The target was a DUF4325 domain-containing protein from Candidatus Peregrinibacteria, possibly one domain of the full protein. Its site consisted of helical surface and adjoining loops, and the binder was an antibody Fv with a heavy and a light chain.

Target sequence: MILLMRNFGEKLDSRPAGREAWLAMQPRLREISPEEKMTLDFDGVLLLTPSFADEFVTRLLTEYPQRVILKSTNRNVTVQKTLEFLRETWERKPDMQ

Starting binder: VH: QVQLQQSDAELVKPGASVKISCKASGYIFTDYDMHWAKQKPEQGLEWIGYIDPENGNTKYNEKFKGKATLTADKSSSTAYMQLNSLTSEDSAVYFCKRGALVHWGQGTTLTVSS VL: DIQMTQSPASLSVSVGETVTITCRASENIGFYIAWYQQKQGKSPQLLVYADGLRKDGVPSRFSGSGSGTQYSLKINSLQSEDFGSYYCQHADKNGSTFGGGTRLEIK

Here is the predicted structure of the unmutated complex.
């Protein structure tokens, strides 16, 4: 499964927006196969704050361990810095492309 | 469970060298940089530097260049910090850290005394 | 090098009061800040970080705020177990800088 994060907006910049994105994905997440990996593609995202990322990315990594790939994380400096800062709090480093 | 176990306290004479170890468990050792910090009594914390255990690359706080040398052994999941030409100013507690923020070792007390 | 100027250096307050500790960065550091509590003889423990995130298990009376060059740690309704030292930290790929610390004493 590939998820274009810009589908939630170009600026992913609040906890409420992260929560809305999380809720919008629940029907699709309930139907994924047990072996299926999820790719979060950050291409086209202009701003990512730690609180949005914590509500969505951190939560996804926690609920679907070792099944999450982060892609296009070096295309925007705020995306890169936010994900680098938050990964300090994660138990394992996700696959980053 | 991420754990960082540091070597025991050291009492050394001025001019000597010491090597402090930090054994990591509970994560993939090469996934995160290993950082080191110094804390003198009553003076707070100073960042010393980090090592990337994957490739051995280091970055040092300018204040500690020539004083500290950071190494890592992938096969034992252990990071090391060597401190050279010790003086009383090197007496402190030294911490290793997985990355910059969350996981700290228990600290190693170094006392430099004549 | 980024410098972190932390104030106050020490503070004596009563249980139940609200405490604010501040850090000023020498340049804009965005959300890349962390706050620690340290008990005597122990390692620092992460409290709050980034844009107001709280480490799991940290009581909600601890909150972080700020942006640009001005940052604060707030402790509402201070408890007796909150005494100790507090540090701010900026960190990025180039290194790390700590504030000078704040010793919080119960009056």
């Amino acid at each position: 499964m590939i998820l274009l994060m810009r589908n939630f907006g170009e600026k992913l910049d609040s906890r409420p927006a992260g929560r809305e994105a999380w809720l919008a994905m629940q029907p699709r997440l309930r139907e994924i196969s047990p072996e299926e990996k999820m790719t979060l593609d950050f291409d086209g995202v202009l701003l990512l704050t730690p609180s949005f990322a914590d509500e969505f990315v951190t939560r996804l990594l926690t609920e679907y361990p070792q099944r999450v790939i982060l892609k296009s994380t070096n295309r925007n400096v705020t995306v890169q810095k936010t994900l680098e800062f938050l990964r300090e709090t994660w138990e394992r480093k996700p696959d980053m492309q | 469970q991420v754990q960082l176990q540091q070597s025991d306290a050291e009492l050394v004479k001025p001019g000597a060298s010491v090597k402090i170890s930090c054994k990591a468990s509970g994560y993939i050792f090469t996934d995160y940089d290993m950082h080191w910090a110094k804390q003198k009594p009553e003076q707070g914390l100073e960042w010393i530097g980090y090592i990337d255990p994957e490739n051995g690359n280091t970055k040092y706080n300018e204040k500690f260049k020539g004083k500290a040398t950071l190494t890592a052994d992938k096969s034992s999941s252990t990071a090391y910090m060597q401190l050279n030409s010790l003086t009383s100013e090197d007496s402190a507690v030294y911490f290793c850290k997985r990355g910059a923020l969350v996981h700290w070792g228990q600290g190693t007390t170094l006392t430099v005394s004549s | 090098d980024i410098q972190m100027t932390q104030s106050p250096a020490s503070l004596s307050v009563s249980v139940g009061e609200t405490v604010t500790i501040t850090c000023r960065a020498s340049e804009n550091i965005g959300f890349y800040i962390a706050w620690y509590q340290q008990k005597q003889g122990k390692s620092p423990q992460l409290l709050v970080y980034a844009d107001g995130l709280r480490k799991d298990g940290v009581p909600s009376r601890f909150s972080g705020s700020g942006s640009g060059t001005q940052y604060s740690l707030k402790i509402n309704s201070l408890q007796s177990e909150d005494f100790g030292s507090y540090y701010c930290q900026h960190a990025d790929k180039n290194g790390s800088t700590f504030g000078g610390g704040t010793r919080l004493e119960i009056k």

Residues are numbered sequentially along each chain, and those not marked heavy or light belong to the target. All structures, and all gains, losses and ties in binding, were computational estimates rather than measurements.

In the starting model, the light chain covered a patch around P50, S51 and D54 and reached the helix bearing K81, F85 and T89. The heavy chain met the end of that helix and the following loop, from R87 to K93. Each trial was compared with the parent sequence, the best design up to that point.

## Trial 1: heavy Y27T + light I33Y

The heavy Y27T + light I33Y variant was predicted to bind more strongly than the parent sequence. Heavy Y27, in CDR-H1, had only grazed E91, and threonine made no lasting contact. Light position 33, in CDR-L1, brushed F85 as either isoleucine or tyrosine.

The gains lay nearby: heavy I28 settled against R92, heavy Y32 against E88, and heavy D31 hydrogen-bonded to the K93 backbone, although heavy R98 lost its bond to the E88 backbone. The edits may have helped indirectly by reseating CDR-H1, but their contributions could not be separated. Both were carried forward.

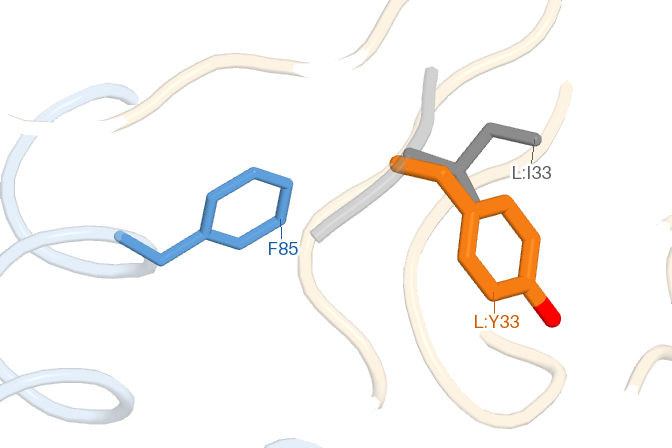
Light I33Y beside F85, with the old side chain in gray, the new one in orange and the target in blue. In every panel, a dashed line is a polar contact in that particular model; the text goes by what most predictions agree on, which may be fewer bonds.

## Trial 2: heavy I28L + light L53F

With heavy I28L + light L53F in place, the binder was predicted to fall far short of the parent sequence. Heavy I28 had rested on R92, while light L53, in CDR-L2, had fitted against P50, S51 and D54. The variant could not be placed reliably on the target, so its contacts were unknown. Both edits preserved hydrophobic character, suggesting that altered branching or the bulk of a ring was the difficulty. Neither was kept.

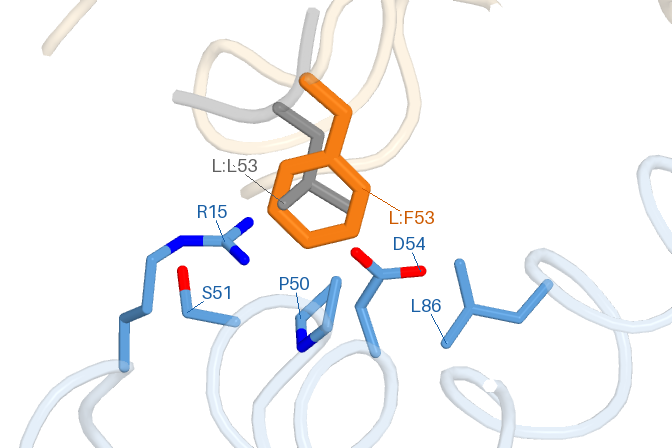
Light L53F with R15, P50, S51, D54 and L86.

## Trial 3: light Y49F + light D51P

In this binder, light Y49F + light D51P sharply reduced predicted binding. Light Y49, a framework residue, had lain against F85 and T89. Light D51 had touched P50 and hydrogen-bonded to the side chain and backbone of S51.

No dependable model of the complex emerged. Proline cannot reproduce a carboxylate's hydrogen bonds and restricts the backbone, making it a plausible cause, although removal of the tyrosine hydroxyl was not tested alone. The parent sequence stood.

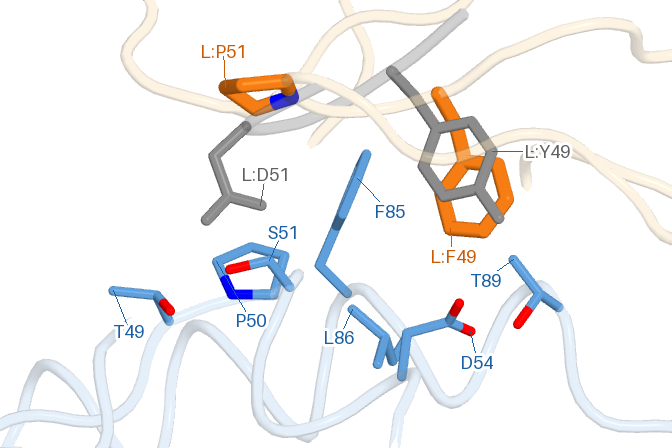
Light Y49F + light D51P with nearby target residues, including P50, S51, F85 and T89.

## Trial 4: heavy D33N + light Y32I

The models suggested that the heavy D33N + light Y32I variant bound about as strongly as the parent sequence. Heavy position 33 had no persistent target contact in either form. Light Y32 had leaned on K81, T82 and F85 and hydrogen-bonded to T82, whereas isoleucine retained only the packing against K81 and F85. The interaction with T82 therefore seemed dispensable, unless the heavy edit offset its loss. The pair was not adopted.

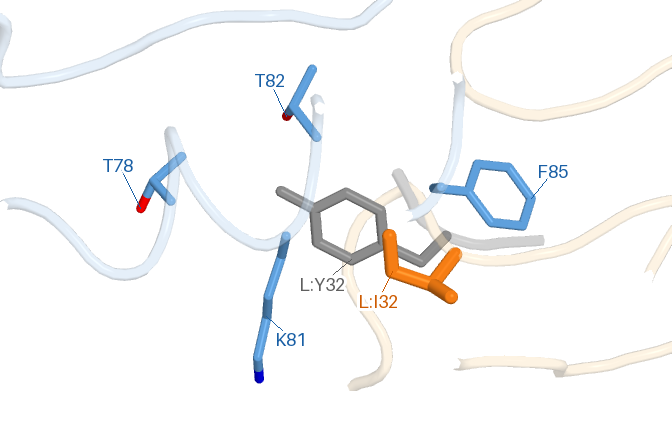
Light Y32I with T78, K81, T82 and F85.

## Trial 5: heavy R98M + heavy G99N

With heavy R98M + heavy G99N in CDR-H3, the binder was expected to underperform the parent sequence by a wide margin. Heavy R98 had hydrogen-bonded to the backbone of W90 and E91, and heavy G99 had made only glancing contact with E88.

The variant's position on the target was uncertain. Methionine lacks arginine's hydrogen-bond donors, and replacing glycine adds bulk while limiting backbone freedom. Either change could have contributed, and both were discarded.

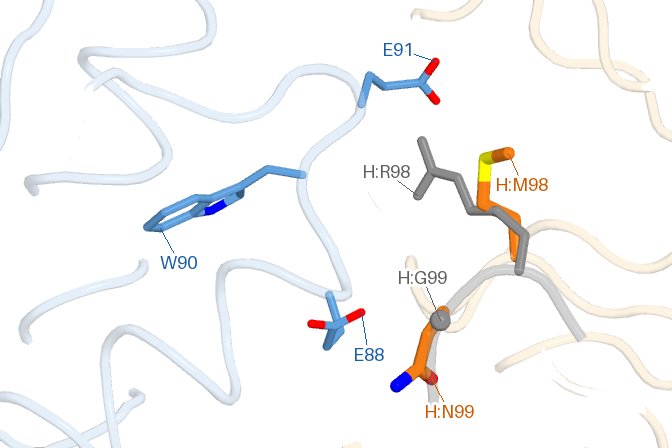
Heavy R98M + heavy G99N with E88, W90 and E91.

## Trial 6: heavy G99R

On its own, heavy G99R reduced predicted binding. Where glycine had scarcely reached E88, arginine packed against it and formed a salt bridge, but neighbouring heavy R98 lost its hydrogen bond to the E91 backbone.

An attractive charge pair was thus not enough. This position may have needed glycine's small size or flexibility, an interpretation that also fitted the variant containing heavy G99N. Glycine was retained.

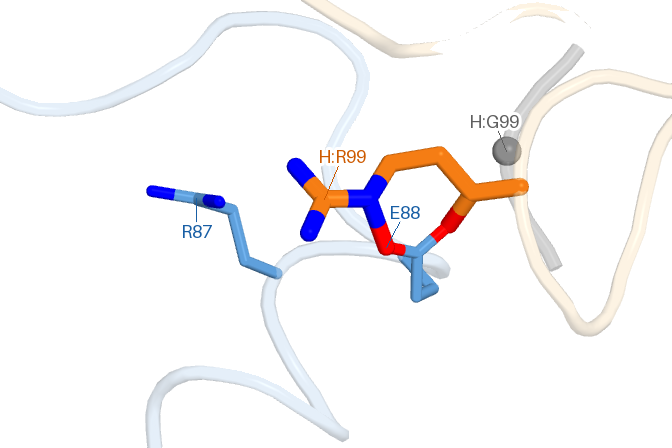
Heavy G99R with R87 and E88.

## Trial 7: heavy L101F + light L53Q

The heavy L101F + light L53Q variant was predicted to bind much less strongly than the parent sequence. Phenylalanine at heavy position 101 touched F85 and E88 just as leucine had, but adjacent heavy A100 no longer packed against E88. Light Q53 stayed against S51 and D54, exchanging nonpolar contact with P50 for hydrogen bonds to its backbone and to R15.

The larger ring may have crowded CDR-H3, or the new polar bonds may not have repaid the cost of stripping water from glutamine. Neither edit was kept.

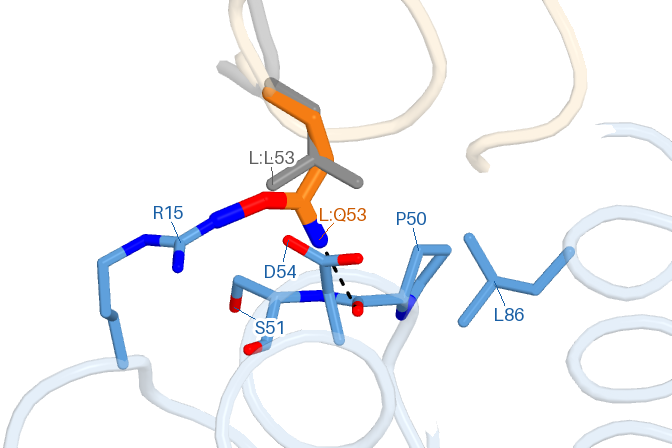
Light L53Q with R15, P50, S51, D54 and L86.

## Trial 8: heavy I28V + light L53N

With heavy I28V + light L53N in place, the binder appeared in the models to underperform the parent sequence. The shorter valine lost contact with R92. Light N53 hydrogen-bonded to R15 and the P50 backbone and touched P50 and D54, but no longer packed against S51. Light Y49 gained contact with L86.

Aromatic and amide replacements of light L53 had now all accompanied predicted losses. This suggested a preference for a medium-sized aliphatic side chain, although a heavy edit had been present each time. The parent sequence was unchanged.

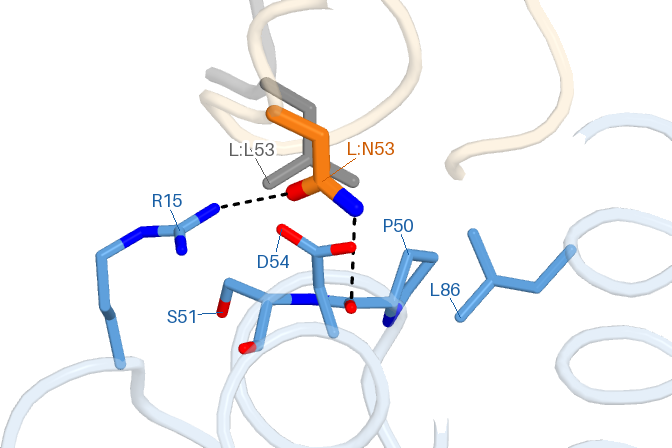
Light L53N with R15, P50, S51, D54 and L86.

## Trial 9: light K55R

In this binder, light K55R boosted predicted binding. The lysine, in CDR-L2, had made no stable contact, whereas arginine hydrogen-bonded to the backbone of T89. Across the interface, heavy Y32 gained a bond to the R92 backbone.

Since the positive charge was conserved, the benefit probably came from the reach and geometry of the guanidinium group. Carbonyls at the end of a helix often lack partners within it and suit such a donor. The edit was carried forward.

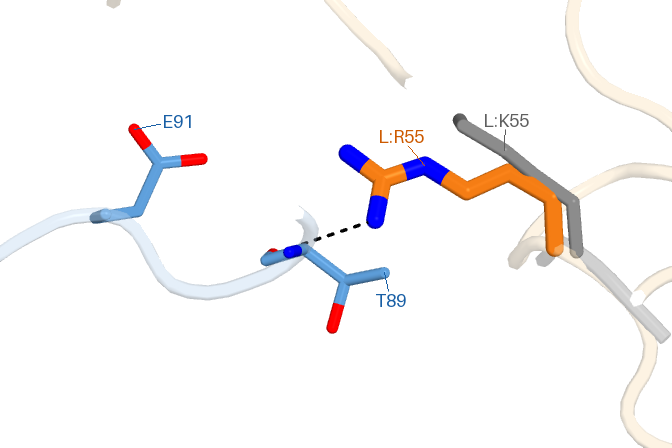
Light K55R with T89 and E91.

## Trial 10: heavy D31Y + light Y49M

The calculations indicated that the heavy D31Y + light Y49M variant bound far more weakly than the parent sequence. Heavy Y31 still lay against K93 but lacked the aspartate's bond to its backbone. Light M49 preserved contact with F85 and T89.

Heavy Y32 lost its packing against E88 and R92 and its bond to the R92 backbone, while the heavy L101 backbone gained a bond to E88. A disturbed CDR-H1 was one possible explanation, and a poorer fit of flexible methionine in place of a flat ring was another. Both edits were dropped.

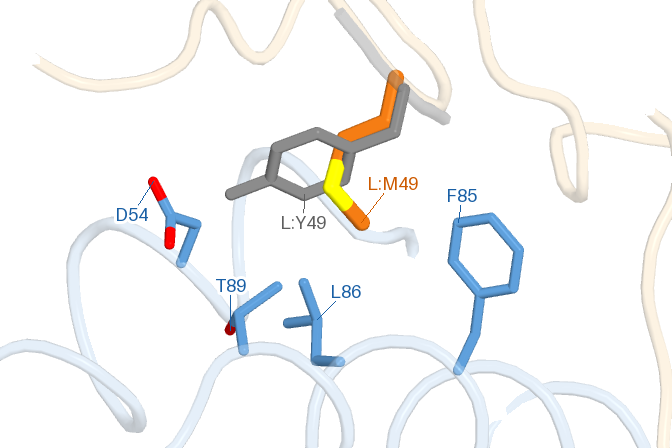
Light Y49M with D54, F85, L86 and T89.

## Trial 11: heavy I28L + light Y49S

With heavy I28L + light Y49S in place, predicted binding fell well below that of the parent sequence. Heavy L28 only skimmed R92, where isoleucine had packed, and heavy Y32 lost its bond to the R92 backbone. Light S49 touched F85 but no longer reached T89.

Serine was probably too short to span those helix residues. However, heavy I28L had also been present in the steep decline of trial 2, so the cause remained ambiguous. Neither edit was retained.

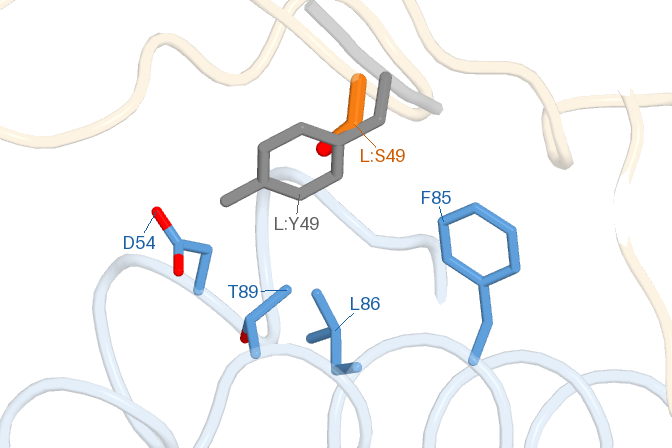
Light Y49S with D54, F85, L86 and T89.

## Trial 12: heavy Y32S + light Y49V

In this binder, heavy Y32S + light Y49V greatly reduced predicted binding. Heavy Y32 had packed against R87, E88 and R92 and hydrogen-bonded to the backbone of R87, W90 and R92. Serine merely brushed E88. Light V49 kept contact with F85 but lost T89.

Heavy D31 and heavy R98 also lost their bonds to the target backbone, and heavy D33 came close to the like-charged E88. Such widespread losses suggested that heavy Y32 organized this side of the interface, although its effect was not isolated. Both tyrosines stayed.

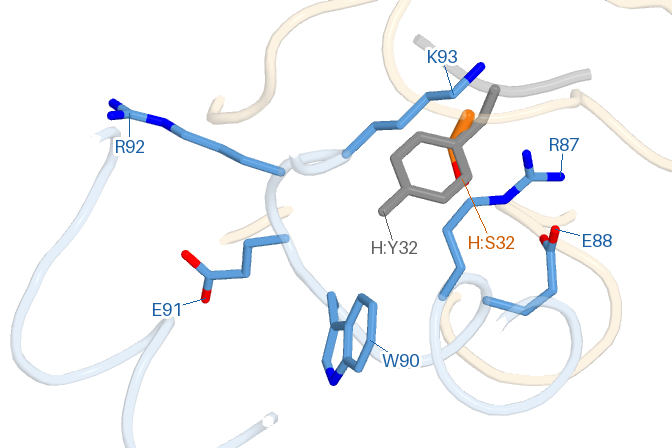
Heavy Y32S with R87, E88, W90, E91, R92 and K93.

## Trial 13: heavy D33N + light Y32Q

The heavy D33N + light Y32Q variant was predicted to bind more strongly than the parent sequence. Heavy position 33 again made no lasting contact. Light Q32 rested on F85 alone, giving up the tyrosine's contacts with K81 and T82.

The contacts did not explain the improvement. Removing a negative charge near E88 may have helped, and glutamine may have suited the polar surroundings of F85. Heavy D33N had brought no net gain alongside light Y32I in an earlier parent sequence, so it could not be credited alone. Both edits were carried forward.

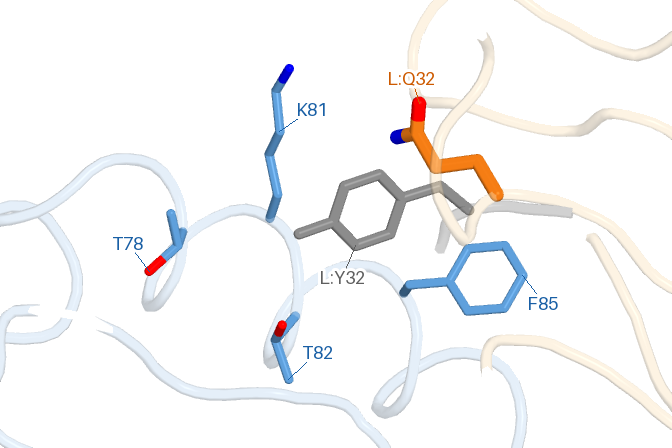
Light Y32Q with T78, K81, T82 and F85.

## Trial 14: heavy R98H + light Y33R

With heavy R98H + light Y33R in place, the binder was predicted to roughly match the parent sequence. Histidine lost the arginine's bonds to the W90 and E91 backbone, and light R33 grazed F85 as tyrosine had. Heavy Y32 also lost its contacts with R92 and K93.

Nothing in the contacts accounted for the tie. It suggested that heavy R98 was not indispensable, and that losing its bonds need not explain the declines in trials 5 and 6. The edits were not adopted.

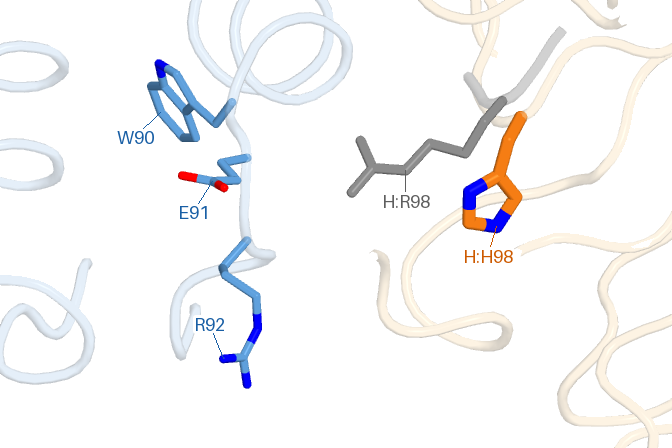
Heavy R98H with W90, E91 and R92.

## Trial 15: heavy V102T

In this binder, heavy V102T left predicted binding essentially unaltered. Threonine, similar in shape to valine, preserved the packing against T89 and added a hydrogen bond to the E88 backbone. Heavy L101 gained contact with T89, while heavy Y32 lost its bond to the R92 backbone. These changes may have cancelled out, and valine was retained.

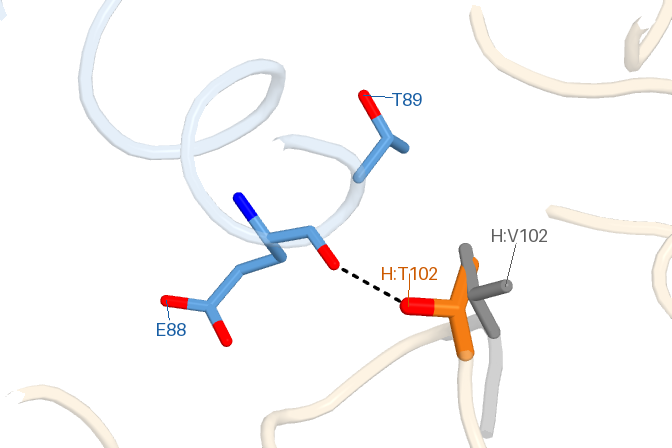
Heavy V102T with E88 and T89.

## The resulting design

The best design came from trial 13 and carried heavy Y27T + heavy D33N + light Y32Q + light I33Y + light K55R. It was predicted to bind far more strongly than the starting binder, with a confidently modelled interface.

Final binder: VH: QVQLQQSDAELVKPGASVKISCKASGTIFTDYNMHWAKQKPEQGLEWIGYIDPENGNTKYNEKFKGKATLTADKSSSTAYMQLNSLTSEDSAVYFCKRGALVHWGQGTTLTVSS VL: DIQMTQSPASLSVSVGETVTITCRASENIGFQYAWYQQKQGKSPQLLVYADGLRRDGVPSRFSGSGSGTQYSLKINSLQSEDFGSYYCQHADKNGSTFGGGTRLEIK

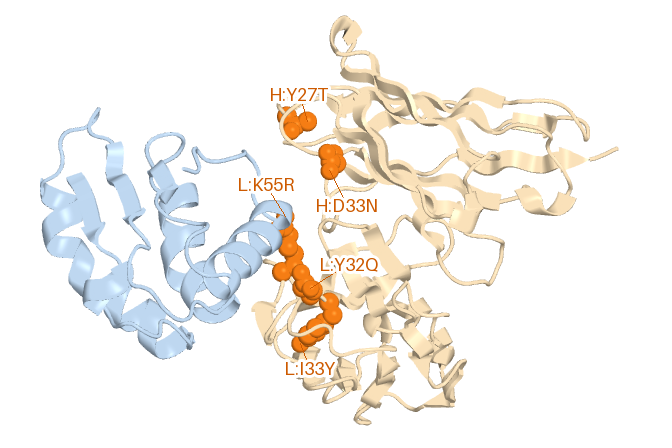
The final complex, with the target in pale blue, the binder in pale orange and the side chains that differ from the start as orange spheres.

## What the predictions favored

The predictions favored nonpolar cover for P50 and F85 together with hydrogen bonds to the target backbone from R87 to R92. On the light chain, this meant an aromatic Y49 spanning F85 and T89, an aliphatic L53 beside P50, and D51 bonded to S51, supported by packing from light F31 and light A50. Arginine at light position 55, reaching the T89 backbone, was the only edit shown to help by itself.

On the heavy chain, the models favored Y32 against the helix end and loop, D31 beside K93, isoleucine at position 28, glycine at 99 and leucine at 101 against F85 and E88. There was more latitude at heavy positions 98 and 102 and light positions 32 and 33.

The changes to avoid were added bulk at heavy G99 and, less certainly because they were tested in pairs, shrinking heavy Y32 or light Y49, placing proline at light position 51, and replacing light L53 with a ring or an amide. New salt bridges and hydrogen bonds did not by themselves ensure a predicted gain, particularly when neighbouring contacts were lost.